# Nanobody mutations against an anti-anti-sigma factor

The target is an anti-anti-sigma regulatory factor from Rhizorhapis.

Target sequence: MKTINLPDVIDRTVATGLALELSDALGGNDGLIINAAKVRQIGQCGLQLLVSAALTSVRREQSFAIAEPSDAFAGAVRIAGLQRHLSGHAVQAL

Starting nanobody, numbered sequentially along the chain: QVQLQESGGGLVQAGGSLRLSCAASGNISKLPVMGWYRQAPGKERELVASIAINGKTLYADSVKGRFTISRDNAKNTVYLQMNSLKPEDTAVYYCAATVVTFGDTPPKDAEEWTYWGQGTQVTVSS

In silico complex, binder last:
């Protein structure tokens, strides 16, 4: 499993680098862990990238896990209405 | 597609032990969470135990201290050691796994579990 550790603030600038990291990690065949323990703030662009990564993982039959989500991360996911897209329900999106 | 195959069920006297096994087959990376559900006649399916790829375990209160879940990540295989069995443990036991998880808490909704086994009967006589 490849692990990506999210920084505390994921704004549009950070999201550009995150997109490259996700694209590289998804090129492997080992599954992906996103550690969100330190996240204090994440914008819609970052969330959309993580949802895209989860859907790609499902399509390729690779595992995808959000590990140790901070309260702020979980709250941002809930406010954006993306809880089902970053859970086991993501399989139904295909 | 991934297939889950349970084994080890059967008939046992109260106080006895059984060991269930569930092997994942197919072309998939390591599964982040695997677990066991059970369903007794006339009751809803309930989570018994789960184990994450990092080894973190969760147990239903009714089985704590009696059941132990373990996994072999190299084989995508999960085991449930069931000791001190009671007639109340009589149920069909289902292996389950998911490919997308959020946090360390196992999914509560059956639809969040991606793969299910066909079930194995465990019967505990008094």

All structures and binding effects described here are computed, and none has been measured.

## CDR3 and CDR1 along the target's strand

V100Y, in the binder's CDR3, is expected to hurt badly. The valine rests against target F64, S87 and A90 and forms a backbone hydrogen bond with G88. With tyrosine the complex cannot be modelled reliably, which suggests that the space is too small for the ring.

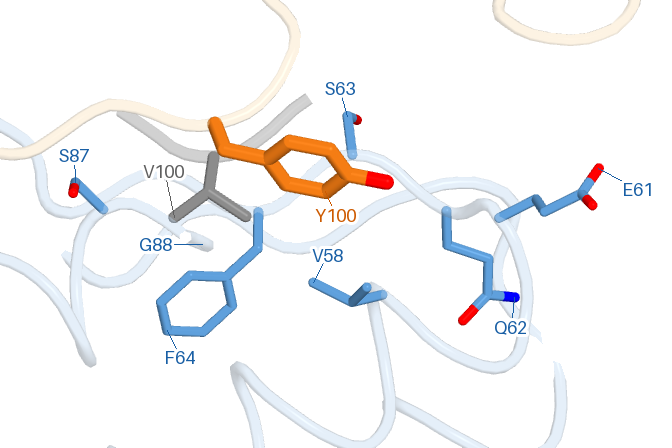
V100Y near target F64, S87 and G88, with the old side chain gray, the new one orange and target residues blue. Each close-up shows one of several predicted models, with close polar atoms joined by dashes; the description keeps to bonds found in a majority of the models.

F102L, also in CDR3, is predicted to be neutral. The phenylalanine lies in a hydrophobic patch of target I66, P69, F73, A74, V77 and L86. Leucine keeps only I66 and reaches Q83 and S87 instead, while binder P32 gains target A65 and binder V100 loses A90. A different nonpolar fit seems to serve about as well, but F102 stays.

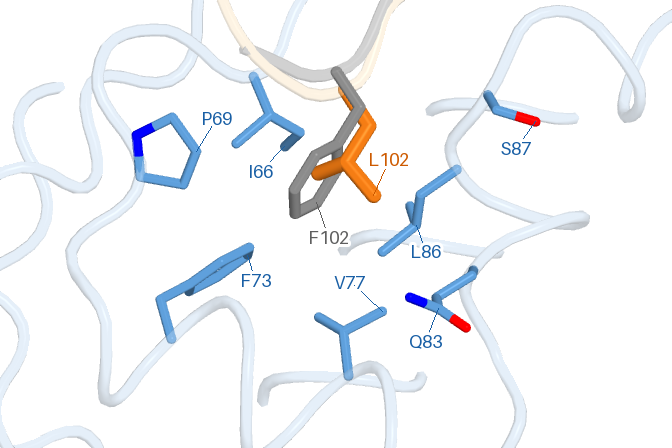
F102L with target I66, F73, Q83 and S87.

The calculation strongly disfavors P32H in CDR1. Proline sits against target S63, and the histidine mutant has no dependable placement on the target. The larger side chain may crowd the site, or the loop may need proline's rigidity.

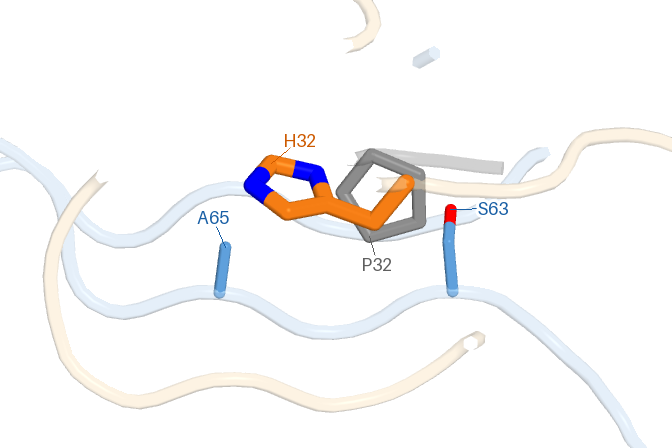
P32H beside target S63 and A65.

For F102I, the predicted effect is strongly negative. Phenylalanine's fit in the hydrophobic patch gives way to an uncertain binding mode. Since leucine has the same atoms and is tolerated, shape is the likely problem: isoleucine branches right next to the backbone.

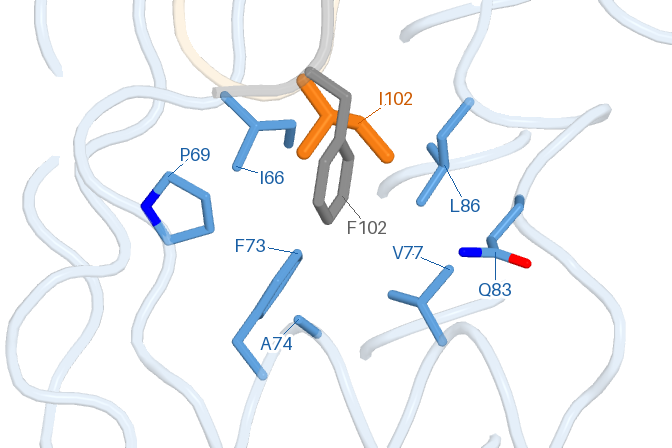
F102I among target I66, P69, F73 and L86.

F102Y is predicted to be harmful. The ring still meets target I66, P69, F73, V77 and L86, but trades A74 for Q83. Binder S29 also loses contact with target D30, and binder V100 with A90. The added hydroxyl probably suits this nonpolar patch poorly.

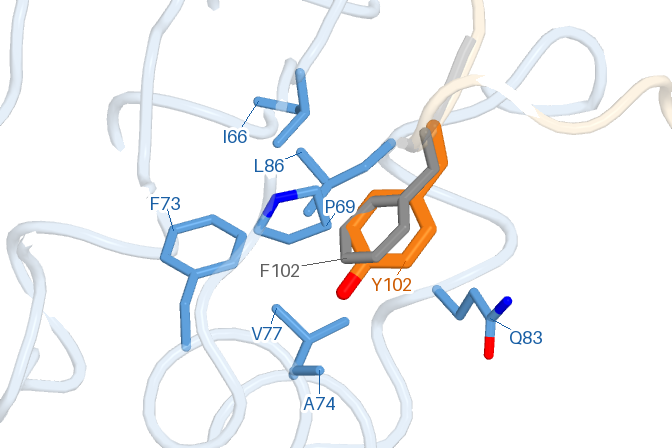
F102Y with target F73, A74, V77 and Q83.

T114S, late in CDR3, is expected to hurt considerably. Threonine leans on target V91, and with serine no trustworthy complex emerges. The missing methyl group may matter for covering that valine, though one small contact hardly explains so large an effect.

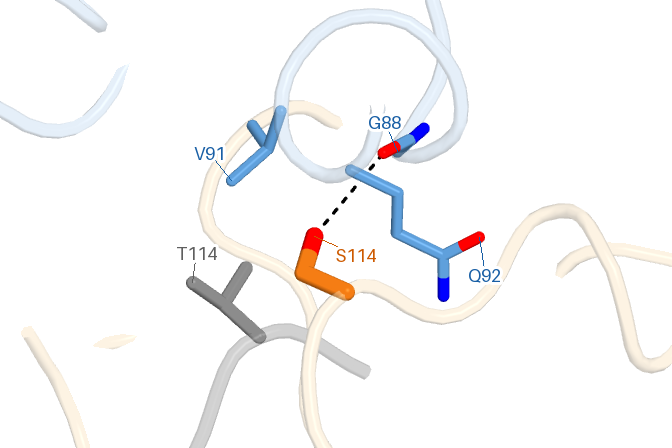
T114S near target G88, V91 and Q92.

F102R is predicted to be highly deleterious. It puts a charge where phenylalanine meets hydrophobic target residues such as I66 and L86, and the mutant cannot be positioned with confidence. The cost of burying that charge is a plausible cause.

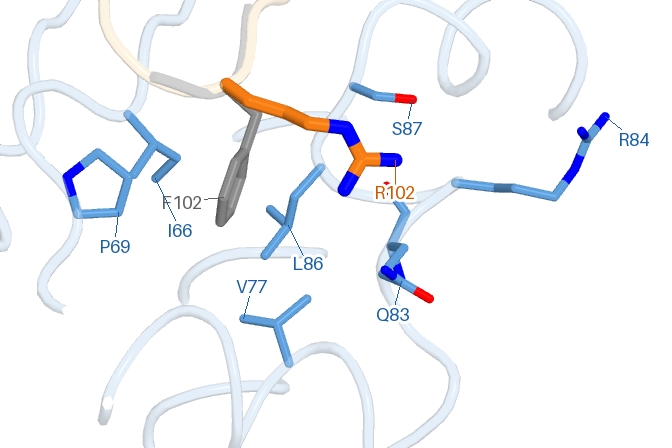
F102R laid onto the earlier design's pose, with target I66, V77, R84 and L86.

## CDR1 near the target's loops

I28V is favored by the calculation and becomes the best design so far. Isoleucine touches target E61, whereas valine has no lasting target contact. Elsewhere, binder P32 gains target A65 and binder V99 gains S63. The benefit thus looks indirect, perhaps because a shorter side chain lets neighboring residues settle against the target.

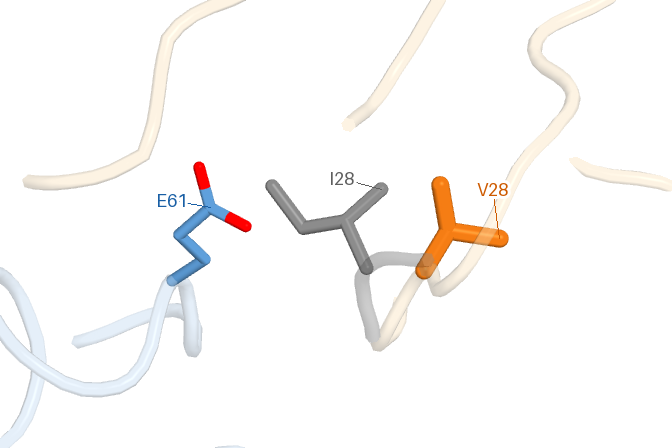
I28V beside target E61.

On this I28V background, K30G is predicted to be very harmful. Lysine lies against target M1, and glycine keeps only the backbone hydrogen bond to S63. Binder S29 exchanges its hydrogen bonds with target S63 for one to the G31 backbone, and binder V99 loses S63. Glycine may loosen CDR1 as well as removing a contact.

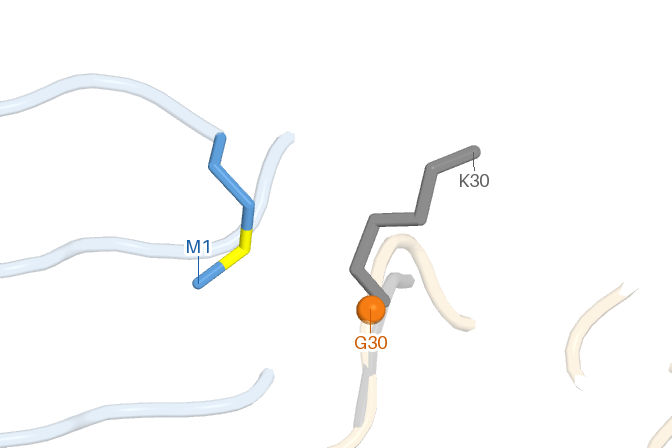
K30G next to target M1.

## CDR3 at the strand edge and hydrophobic patch

The predicted effect of T101F is sharply negative. Threonine's backbone hydrogen-bonds to the backbones of target F64 and I66, pairing CDR3 with the target's strand. The phenylalanine mutant yields no reliable complex. Threonine suits strand geometry, and a bulky ring may disturb the pairing.

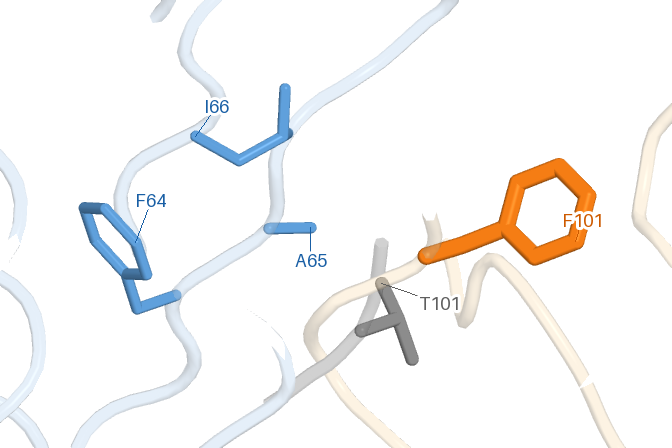
T101F along target F64, A65 and I66.

G103A is heavily disfavored by the calculation. Glycine continues the pairing through a backbone hydrogen bond to target I66, and alanine leaves the binder's placement in doubt. The position may lack room for a methyl group or require backbone angles that favor glycine.

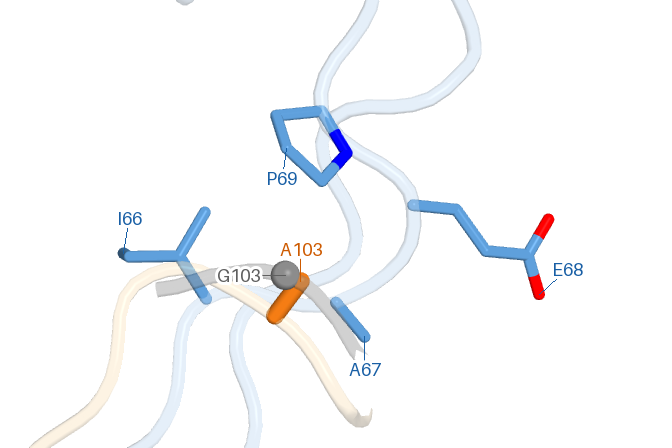
G103A near target I66, A67, E68 and P69.

F102Y, now combined with I28V, is expected to hurt greatly. Tyrosine gives up target A74 and adds Q83 and S87. Binder V100 gains contact with target S57, V58 and G88 but loses its backbone hydrogen bond to G88. Binder D109 loses its hydrogen bond to target H89, and binder V99 loses S63. Accommodating the hydroxyl appears to displace other parts of CDR3.

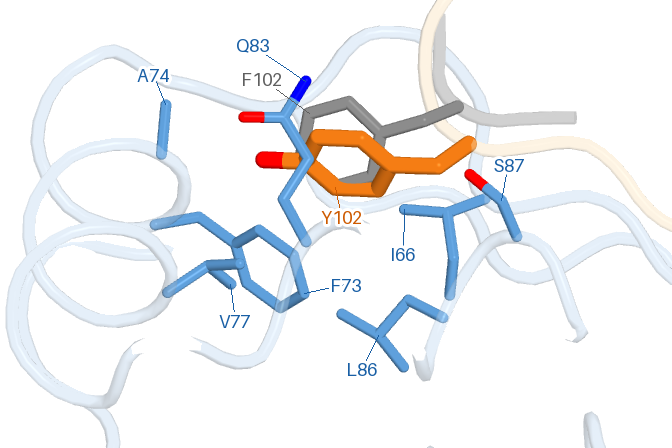
F102Y with target I66, A74, Q83 and S87.

## CDR3 beside the target's C-terminal helix

E111Q is predicted to be harmless but brings no gain, so E111 is kept. Both residues hydrogen-bond to target Q92 through their own backbone, which probably explains why the charge matters little.

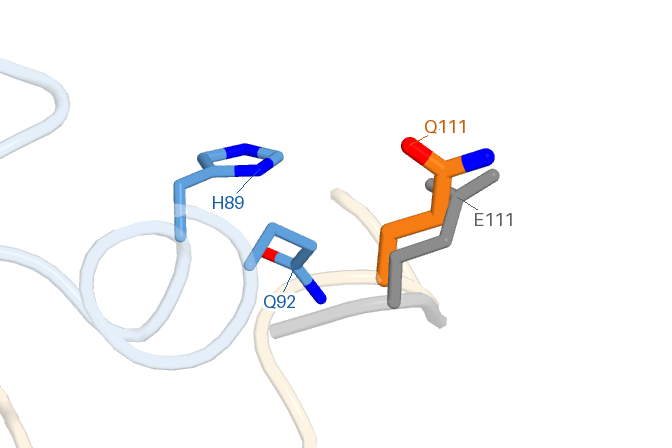
E111Q near target H89 and Q92.

V99S is predicted to be severely deleterious. Valine contacts target Q62 and S63 and pairs its backbone with F64, while the serine mutant finds no convincing binding mode. A small polar residue probably offers too little packing to support this end of the paired segment.

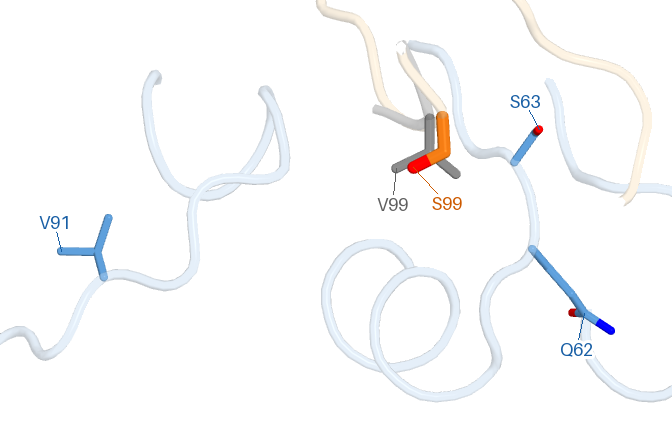
V99S with target Q62, S63 and V91.

For E112R, the calculation gives a large negative effect. Glutamate hydrogen-bonds to target S87 and rests on G88 and H89. Arginine instead makes a backbone bond with H89 and lies against target R84, bringing two positive charges together. Binder V100 gains target L86, but binder D109 loses H89 and binder V99 loses S63. Repulsion and the lost hydrogen bonds likely both contribute.

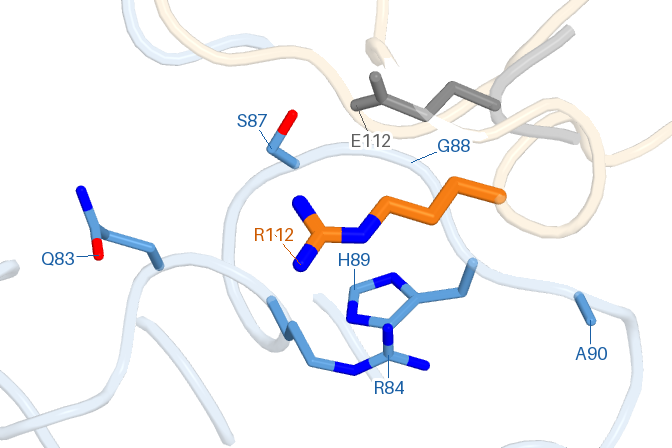
E112R with target R84, S87, G88 and H89.

## The two ends of the paired CDR3 segment

D104E is expected to help, and it joins I28V in the best design so far. Aspartate only grazes target E68. Glutamate, one methylene longer, lies against A67 and E68 and hydrogen-bonds to the E68 backbone. That extra reach seems to outweigh the nearby like charge and the loss of binder V99's contact with target S63.

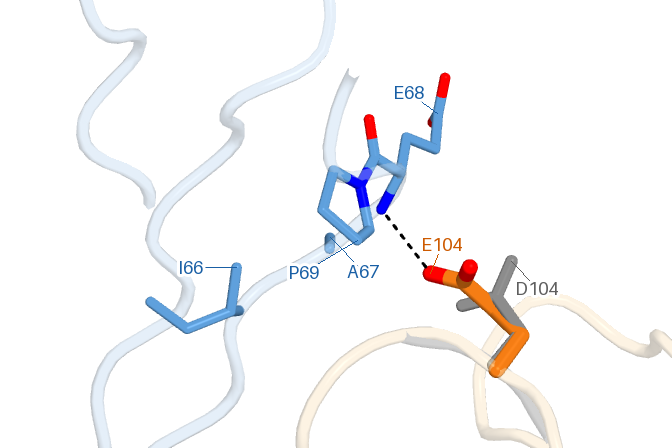
D104E beside target A67 and E68.

V99L is predicted to be highly beneficial and is carried forward. In this background, valine's only steady contact is its backbone bond with target F64. Leucine retains it and reaches E61, Q62, S63 and V91. Binder Y115 and the backbone of framework residue V2 also gain hydrogen bonds to target E61, although binder V100 loses A90 and binder F102 loses V77. Leucine apparently fills space that valine leaves open, which also fits the result with serine.

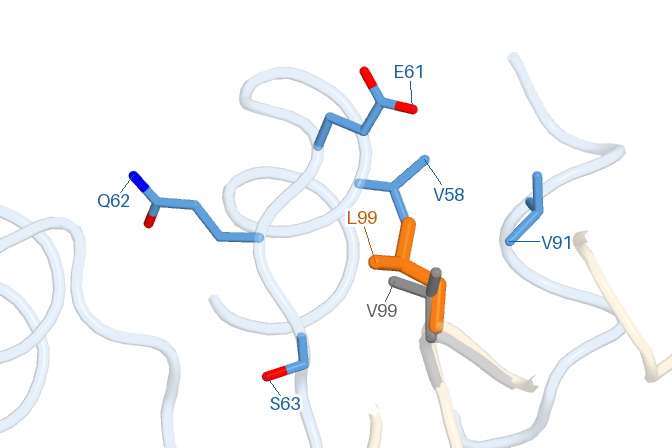
V99L among target E61, Q62, S63 and V91.

## The assembled interface

The best design overall carries I28V, V99L and D104E. Its predicted binding is far better than that of the starting nanobody, and its interface is modelled with confidence.

Final sequence: QVQLQESGGGLVQAGGSLRLSCAASGNVSKLPVMGWYRQAPGKERELVASIAINGKTLYADSVKGRFTISRDNAKNTVYLQMNSLKPEDTAVYYCAATLVTFGETPPKDAEEWTYWGQGTQVTVSS

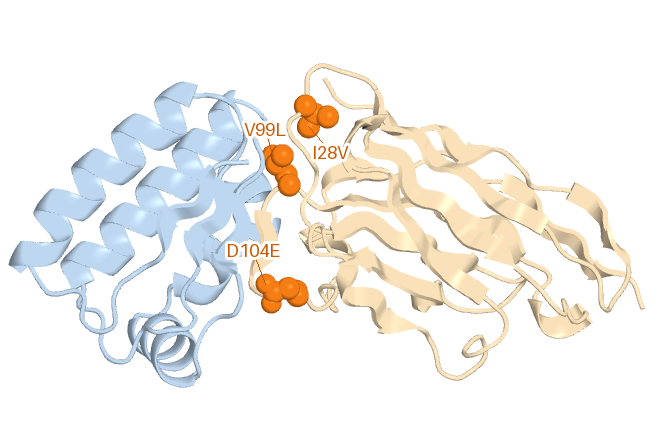
The whole final complex, with the target pale blue, the binder pale orange and the side chains at 28, 99 and 104 as orange spheres.

## What this target wants from a binder

The predictions favor a CDR3 that pairs its backbone with target F64 and I66 through binder positions 99, 101 and 103. Along this segment they prefer leucine at 99, compact valine at 100, threonine at 101 and glycine at 103. Position 102 calls for a nonpolar side chain of suitable shape, with phenylalanine and leucine about equal on the starting background. At 104, glutamate is preferred to aspartate, probably for its reach to the target's E68 backbone.

Near the target's C-terminal helix, the calculation favors keeping binder E112 by target S87 and binder T114 on V91, while position 111 accepts glutamate or glutamine. In CDR1, it favors valine at 28, lysine at 30 and proline at 32.

The predictions argue against aromatic bulk at 32, 100 and 101, alanine at 103, and isoleucine, tyrosine or arginine at 102. They also disfavor shrinking 30 to glycine, changing 99 or 114 to serine, and placing a positive charge at 112, close to target R84.